Engineer: The target is a type II haloacid dehalogenase from Cytophagales, possibly just one domain of it: MPVFSRPRALVFDVNETLLDMSPVKQAFLETFDTEFAFTYWFSLMLQYSLVDTVSGSYHTFPQIGEAVLKMTTEFFNRPLSEEVQKQLLHTMAHLPPHPDVEDGLQQLRQAGFRLAALTNSPGDSLSQHMQQTGLGHYFEGLWTVDDVQVFKPSPKTYQLALSRLGLGPQETMMVAAHGWDIAGAARVGMQTAFIARNGQSVYPLATPATLTGDTVGAIARQLIAH

The starting binder is a nanobody: QVQLQESGGGLVQAGGSLRLSCATSTHISSLNTLAWFRQAPGKEREFVAVLRNNIDATDYANSVKNRFTISRDNAKNTVYLQMNSLKPEDTAVYYCAATTTPTGGWSVRAFDNWGQGTQVTVSS

Predicted complex (target, then binder):
């Protein structure tokens, strides 16, 4: 048995981890005629969130998404009307949860874990998604990087969550489908659970995740058995 | 510190209705999130309904959706839970909860202000 204590709280990433991004991937495929377009666009979103963070500027994740969509249309030599661009961005605002998520959250709450969410998206977007999906009643906190004006994986974002929970990093677990998020959380001393959603990988140079599983339920069963 | 006091509980036959009230000690406009929870004997306190006060948005537990309605009366500083089509499974102590914190979710732990509870008993 690995030497780790059962965490008191889990902090969840939202996009792809809890919310299924397949509808926006499909919308990009239909618009750009290649599966690569969504990957390019979303990679630019992440890249320019880091540009903002290291350069001391801040724009919201949707503002960056809109800006880098213009870069994406140029890269693929595919001019799009403003209406089509707005439709692509709007799809991000209405993502459904992955089918495993609610049952997994229920198991974790029944087992006594505290649950919170931490996202790069703005707070009004996060709150609206939690209302639309019916997931908000699982979480004691719905926190965003807007509150610290830097993006994940800046240590300030994870420190915000730890401060709000009133817990030390070893008492908490970051749960995420993105390798860069797992890497960032591990750097501040949190335990980590990687959810291997389709197309996602751990960062091989980072500290290995404490747990790995294919679903929220798989992570929950490992924690409850421990 | 906000004081909350529930009323309107009681005994009702299955299929009946009750309206619960929760008086608040402060203006409702100063509260970010208002909620009802319930606790049946031997069970943990569970979510029933929430009202996000500043955006007037509501959500409900699946077990009560389309039967219960949360509402408020700003002039009376009172939150309501209208409970229709009651079932024996709805038997519980019902608690009013509130927080001023805009960054919380609506799990039990998100709330720092609680009423003492009111008993609702639904007979078959």
């Amino acid at each position: 048995m690995p030497v780790f204590s059962r965490p008191r709280a889990l902090v969840f990433d939202v996009n792809e981890t809890l919310l299924d991004m397949s509808p926006v991937k499909q919308a990009f495929l239909e618009t750009f005629d290649t599966e690569f377009a969504f990957t390019y666009w979303f990679s630019l979103m992440l890249q320019y969130s880091l540009v903002d963070t290291v350069s001391g500027s801040y724009h919201t994740f949707p503002q960056i998404g809109e800006a880098v969509l213009k870069m994406t249309t140029e890269f693929f030599n595919r001019p799009l009307s403003e209406e089509v661009q707005k439709q692509l961005l709007h799809t991000m605002a209405h993502l459904p949860p992955h089918p495993d998520v609610e049952d997994g959250l229920q198991q974790l709450r029944q087992a006594g874990f505290r649950l919170a969410a931490l996202t790069n998206s703005p707070g009004d977007s996060l709150s609206q998604h939690m209302q639309q999906t019916g997931l908000g009643h699982y979480f004691e906190g719905l926190w965003t990087v807007d509150d610290v004006q830097v993006f994940k994986p800046s240590p300030k974002t994870y420190q915000l969550a730890l401060s709000r929970l009133g817990l030390g990093p070893q008492e908490t677990m970051m749960v995420a489908a993105h390798g860069w998020d797992i890497a960032g959380a591990a750097r501040v001393g949190m335990q980590t659970a990687f959810i291997a959603r389709n197309g996602q990988s751990v960062y091989p140079l980072a500290t290995p995740a404490t747990l790995t599983g294919d679903t929220v339920g798989a992570i929950a069963r490992q924690l409850i058995a421990h | 510190q906000v004081q909350l006091q529930e009323s309107g509980g009681g005994l009702v036959q299955a299929g009946g209705s009750l309206r619960l009230s929760c008086a608040t000690s402060t203006h409702i406009s100063s509260l970010n999130t208002l909620a009802w929870f319930r606790q049946a004997p031997g069970k943990e306190r569970e979510f029933v309904a929430v009202l996000r006060n500043n955006i007037d948005a509501t959500d409900y537990a699946n077990s009560v959706k389309n039967r219960f309605t949360i509402s408020r009366d700003n002039a009376k500083n009172t939150v309501y839970l209208q409970m229709n089509s009651l079932k024996p499974e709805d038997t519980a102590v019902y608690y009013c909860a509130a927080t001023t914190t805009p960054t919380g979710g609506w799990s039990v732990r998100a709330f720092d202000n609680w009423g003492q509870g009111t008993q609702v008993t639904v007979s078959s």

How does it sit?

Analyst: Mostly through CDR3, with residues numbered sequentially along each chain. The binder's T103, G105, W106 and S107 make backbone hydrogen bonds along the target's G136 to L142 stretch, and its R109 forms a salt bridge with target E140. Framework F47 rests on target H137, while R52 in CDR2 hydrogen-bonds to target S127. All structures, and all verdicts on whether a swap helps or hurts binding, are computed rather than measured.

Engineer: What comes of swapping the binder's R to I at position 52 and I to K at 55?

Analyst: A large predicted gain, making this variant the reference. I52 gives up the bond to target S127 and lies against Q131 on the same helix. Position 55, which only grazed Q131, now reaches target D124 with a salt bridge and a backbone-directed hydrogen bond. Lysine complements that acidic loop residue, but either swap could be responsible.

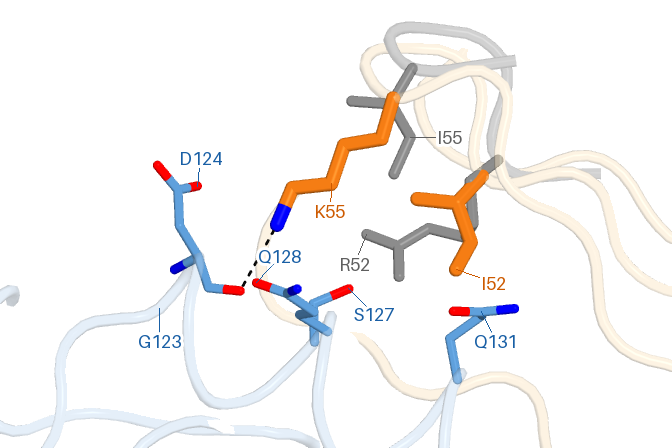
Positions 52 and 55, R to I and I to K, near target D124, S127 and Q131, with old side chains gray, new ones orange and target residues blue. In every panel, a dashed line is a polar contact in that particular model; the text follows the consensus of the predictions, so the two can differ.

Engineer: And K to R at 55 with G to T at 105?

Analyst: The modelled interaction gets much weaker, so the reference stays. No reliable pose emerges. Arginine keeps the charge that paired with target D124, whereas threonine adds a branched side chain where glycine's backbone bonded to target E140. Crowding there is plausible, though unproven.

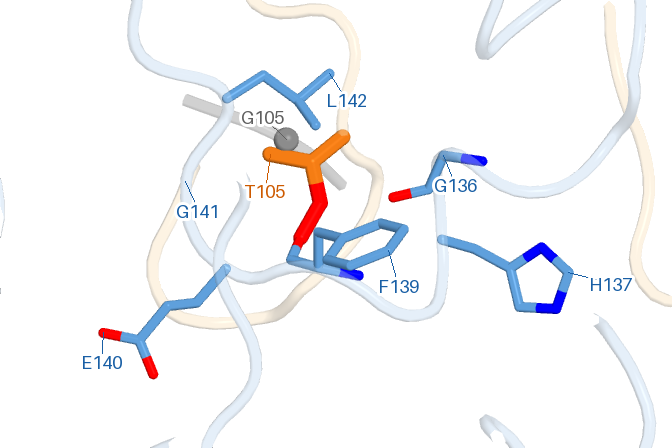
G to T at 105, beside target F139, E140 and G141.

Engineer: What about G to I at 105 and S to D at 107?

Analyst: This variant is far less likely to bind, by the model, and is dropped. It has no dependable placement. Isoleucine may obstruct the backbone bond to target E140, and aspartate puts negative charge where serine bonded to the backbone of F139 and acidic E140.

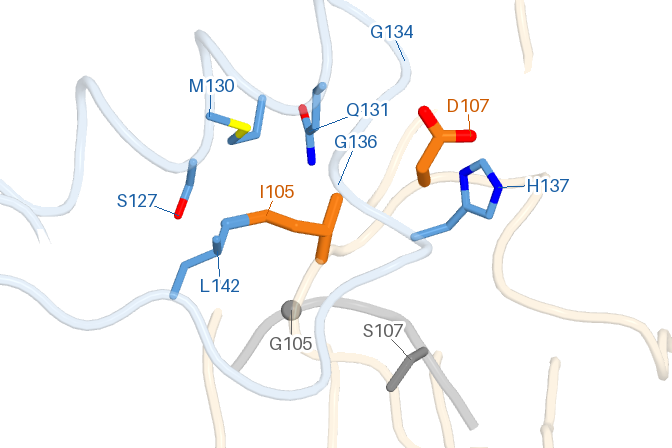
G to I at 105 and S to D at 107, with target M130, Q131, H137 and L142.

Engineer: Suppose G goes to N at 105 and W to G at 106?

Analyst: That is predicted to impair binding severely, and neither swap is kept. The model cannot settle on a pose. W106 covered target M130, Q131, G136 and H137, and glycine offers no side chain to replace that packing. Position 105 changes too, so the blame cannot be divided.

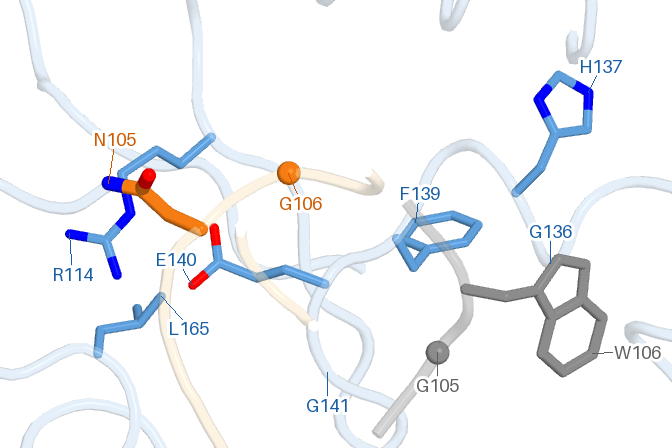
G to N at 105 and W to G at 106, overlaid on the earlier pose near target G136, H137 and E140.

Engineer: How about G to D at 104 with W to L at 106?

Analyst: A large predicted loss, leaving the reference unchanged. The docking is uncertain. Leucine is hydrophobic but may be too small to replace tryptophan's broad ring, while aspartate brings charge to a position that skimmed target E140, G141 and L142.

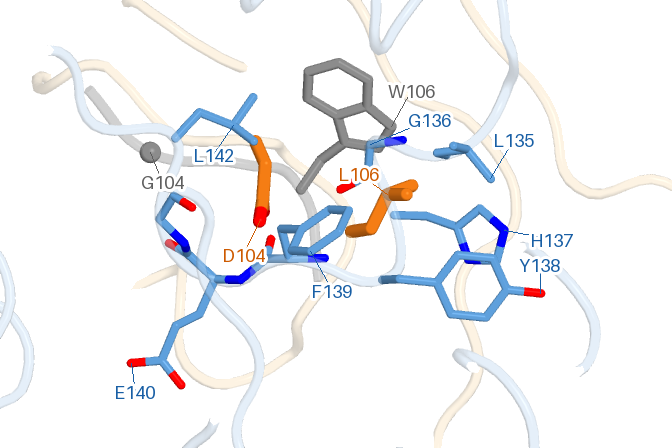
G to D at 104 and W to L at 106, superimposed on the earlier pose by target H137, E140 and L142.

Engineer: In CDR2, what do I to S at 52 and T to E at 58 do?

Analyst: The modelled interaction gets weaker, and the variant is set aside. Serine loses isoleucine's packing on target Q131, whereas position 58 keeps its backbone bond to that residue. The bond from binder G105 to target E140 also disappears. Lost nonpolar contact at 52 is a reasonable suspect.

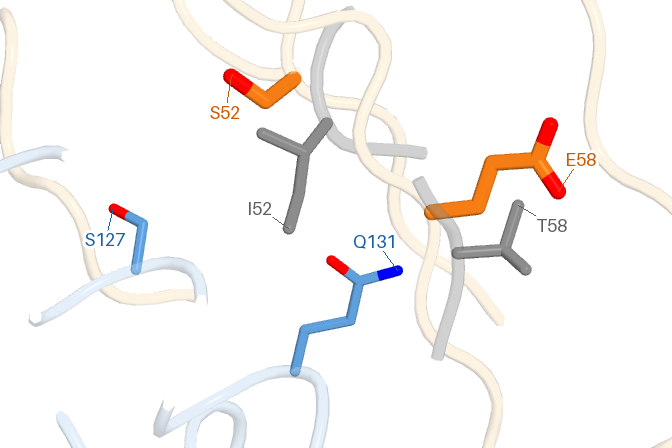
I to S at 52 and T to E at 58, next to target S127 and Q131.

Engineer: Take K to R at 55 with S to Y at 107.

Analyst: Binding is predicted to suffer badly, so the reference stands. There is no trustworthy pose to inspect. Tyrosine may be too bulky where serine nestled against target Y138 and F139. Arginine at 55 has now appeared in two heavy losses, but never alone.

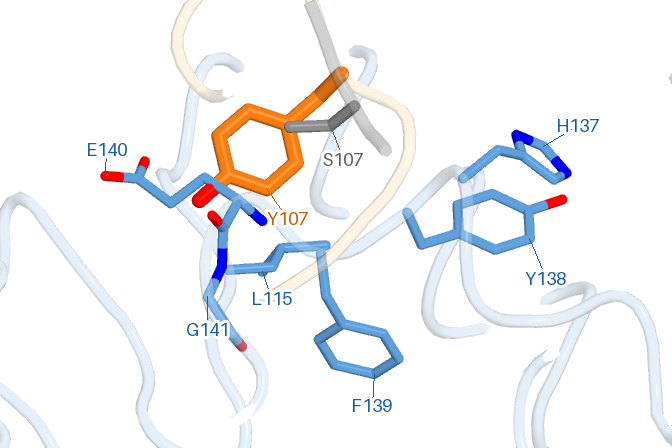
S to Y at 107, placed on the earlier pose alongside target Y138, F139 and E140.

Engineer: And G to A at both 104 and 105?

Analyst: By the model, it is much less likely to bind, and the glycines stay. Just two added methyl groups leave the nanobody without a convincing placement. The loop may need glycine's small size or unusual backbone angles to lie along target E140 to L142.

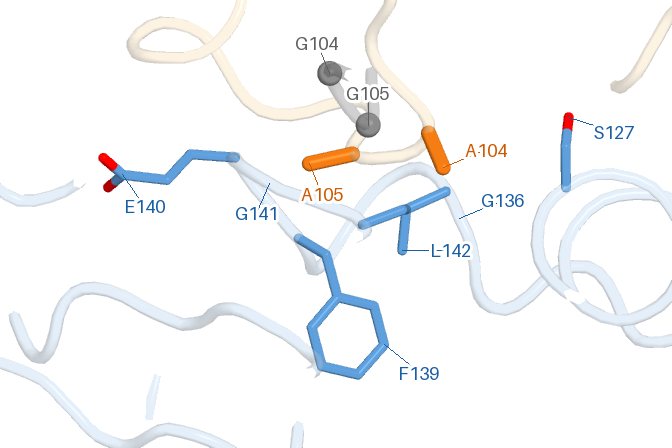
G to A at 104 and 105, set onto the earlier pose near target E140, G141 and L142.

Engineer: What happens with S to N at 107 and V to E at 108?

Analyst: The modelled interaction gets stronger, and this becomes the reference. N107 keeps the backbone pairing with target F139, hydrogen-bonds to the backbone of Y138 and extends its packing to E140. Valine made no lasting contact, but E108 forms a salt bridge with the target's R109. A compact neutral amide and a complementary charge could both contribute.

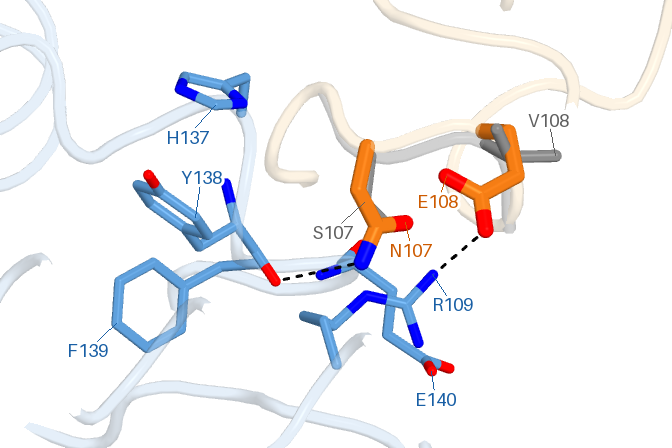
S to N at 107 and V to E at 108, with target R109, Y138, F139 and E140.

Engineer: From there, D to N at 59 and G to N at 105?

Analyst: The predicted loss is large, and both swaps are discarded. No clear pose is found. Binder D59 only brushed target M130, Q131 and G134, so suspicion falls on 105. Every replacement there has accompanied a lost pose, although always with a second swap.

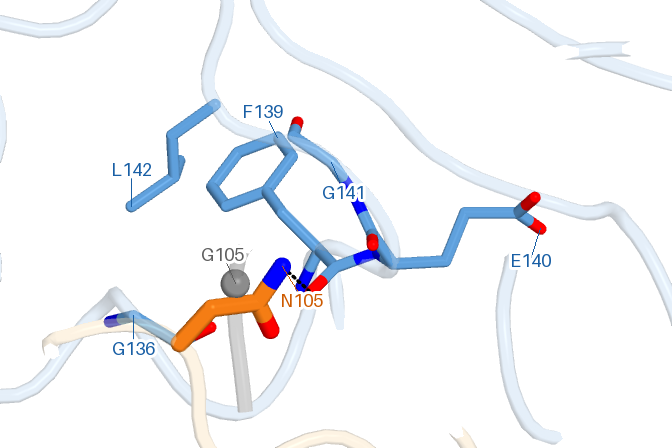
G to N at 105, near target F139, E140 and G141.

Engineer: What of K to I at 55 and T to R at 103?

Analyst: The pair is predicted to improve binding and gives a new reference. R103 keeps the backbone bond to target L142 and loses threonine's bond to R164. It gains salt bridges with target D124 and D147, hydrogen bonds with G123 and W143, and packing on G123 and T144. The restored I55 trades its predecessor's salt bridge for packing on target D124, S127, Q128 and Q131, while binder N54 now bonds to D124. Arginine seems to take over the job of pairing with that acid.

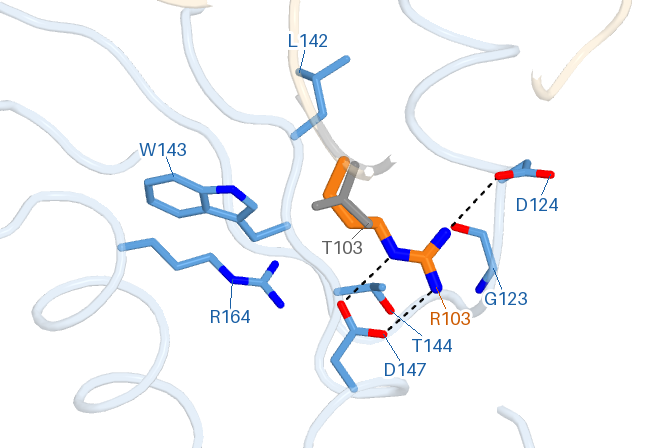
T to R at 103, among target G123, D124, L142 and D147.

Engineer: Then D to T at 59 with R to L at 103?

Analyst: A predicted loss, so the reference holds. Leucine retains the backbone bond to target L142 and touches G123, but cannot form either salt bridge. T59 gains packing on target Q131, and binder N54 gains a bond to S127 while losing packing on D124. These apparently fail to make up for the missing charge.

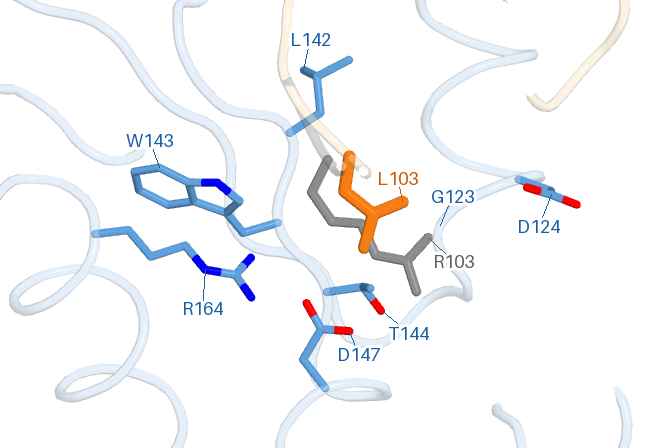
R to L at 103, facing target G123, D124 and D147.

Engineer: How do W to Y at 106 and A to I at 110 fare?

Analyst: The modelled interaction gets far weaker, and neither carries forward. Tyrosine preserves the backbone bonds but loses packing on target M130, Q131 and L142. Position 110 still rests on target E140. Binder I52 and N54 lose their contacts, though its N62 gains a bond to target E102. The smaller ring probably leaves the patch underfilled.

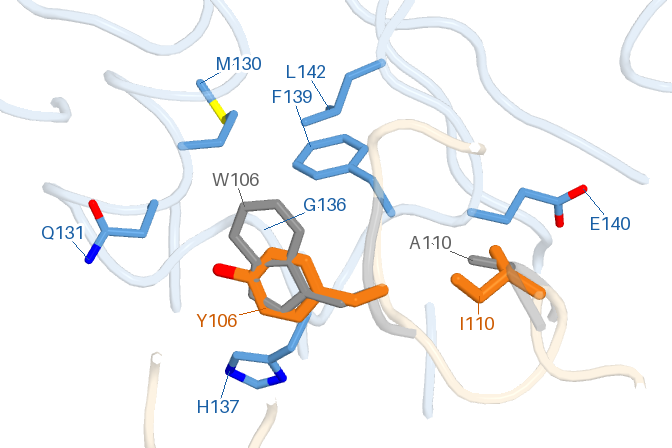
W to Y at 106 and A to I at 110, with target M130, Q131, H137 and E140.

Engineer: And R to Q at 103 with E to F at 108?

Analyst: That variant is much less likely to bind, by the model, and is not kept. Q103 retains only the backbone bond to target L142, and binder N54 loses packing on D124. In this reference E108 only grazes target R109, as does phenylalanine. The lost salt bridges at 103 are the likelier cause, though contacts don't fully explain why this fares worse than the leucine variant.

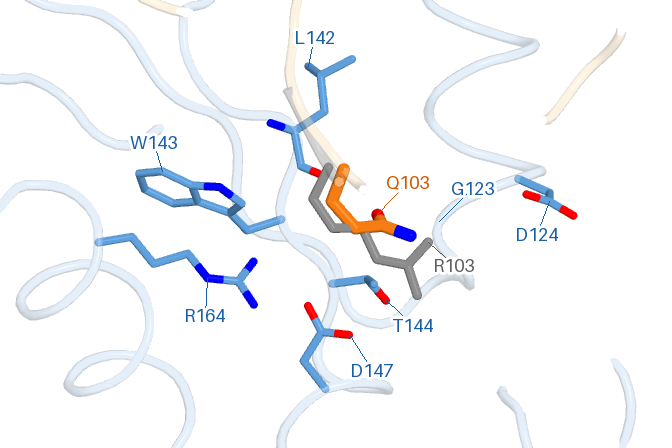
R to Q at 103, near target D124, L142 and D147.

Engineer: Which design comes out best overall?

Analyst: The one carrying I52, R103, N107 and E108, with position 55 back to isoleucine. It is a large predicted gain over the start, with a confidently modelled interface: QVQLQESGGGLVQAGGSLRLSCATSTHISSLNTLAWFRQAPGKEREFVAVLINNIDATDYANSVKNRFTISRDNAKNTVYLQMNSLKPEDTAVYYCAATTTPRGGWNERAFDNWGQGTQVTVSS

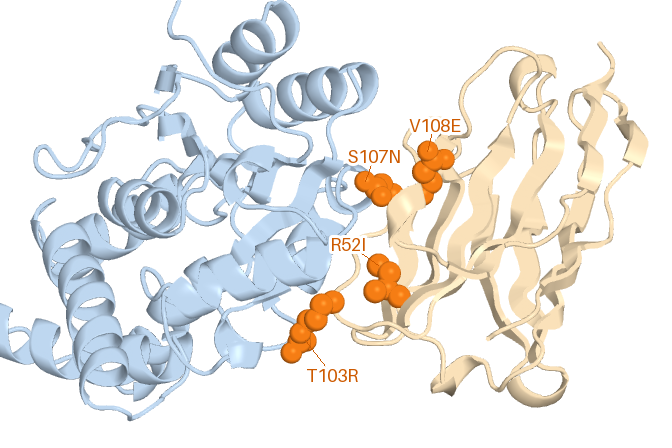
The final complex, target pale blue and binder pale orange, with side chains that differ from the start as orange spheres.

Engineer: So what does this target want from a binder?

Analyst: The predictions favor a CDR3 whose backbone pairs with the target's G136 to L142 stretch. On the binder, that goes with glycines at 104 and 105, tryptophan's broad ring at 106 and a compact, neutral polar residue at 107. Position 103 favors arginine, long and positive enough to reach target D124 and D147. Binder R109 pairs with target E140 throughout the best design's lineage, while the case for E108 is less firm. In CDR2, isoleucines at 52 and 55 pack on the helix around target Q131.

Since the swaps came in pairs, individual preferences remain inferences. The predictions argue against side chains at 104 or 105, a smaller residue at 106, aspartate or a bulky ring at 107, serine at 52, and giving up arginine's charge at 103.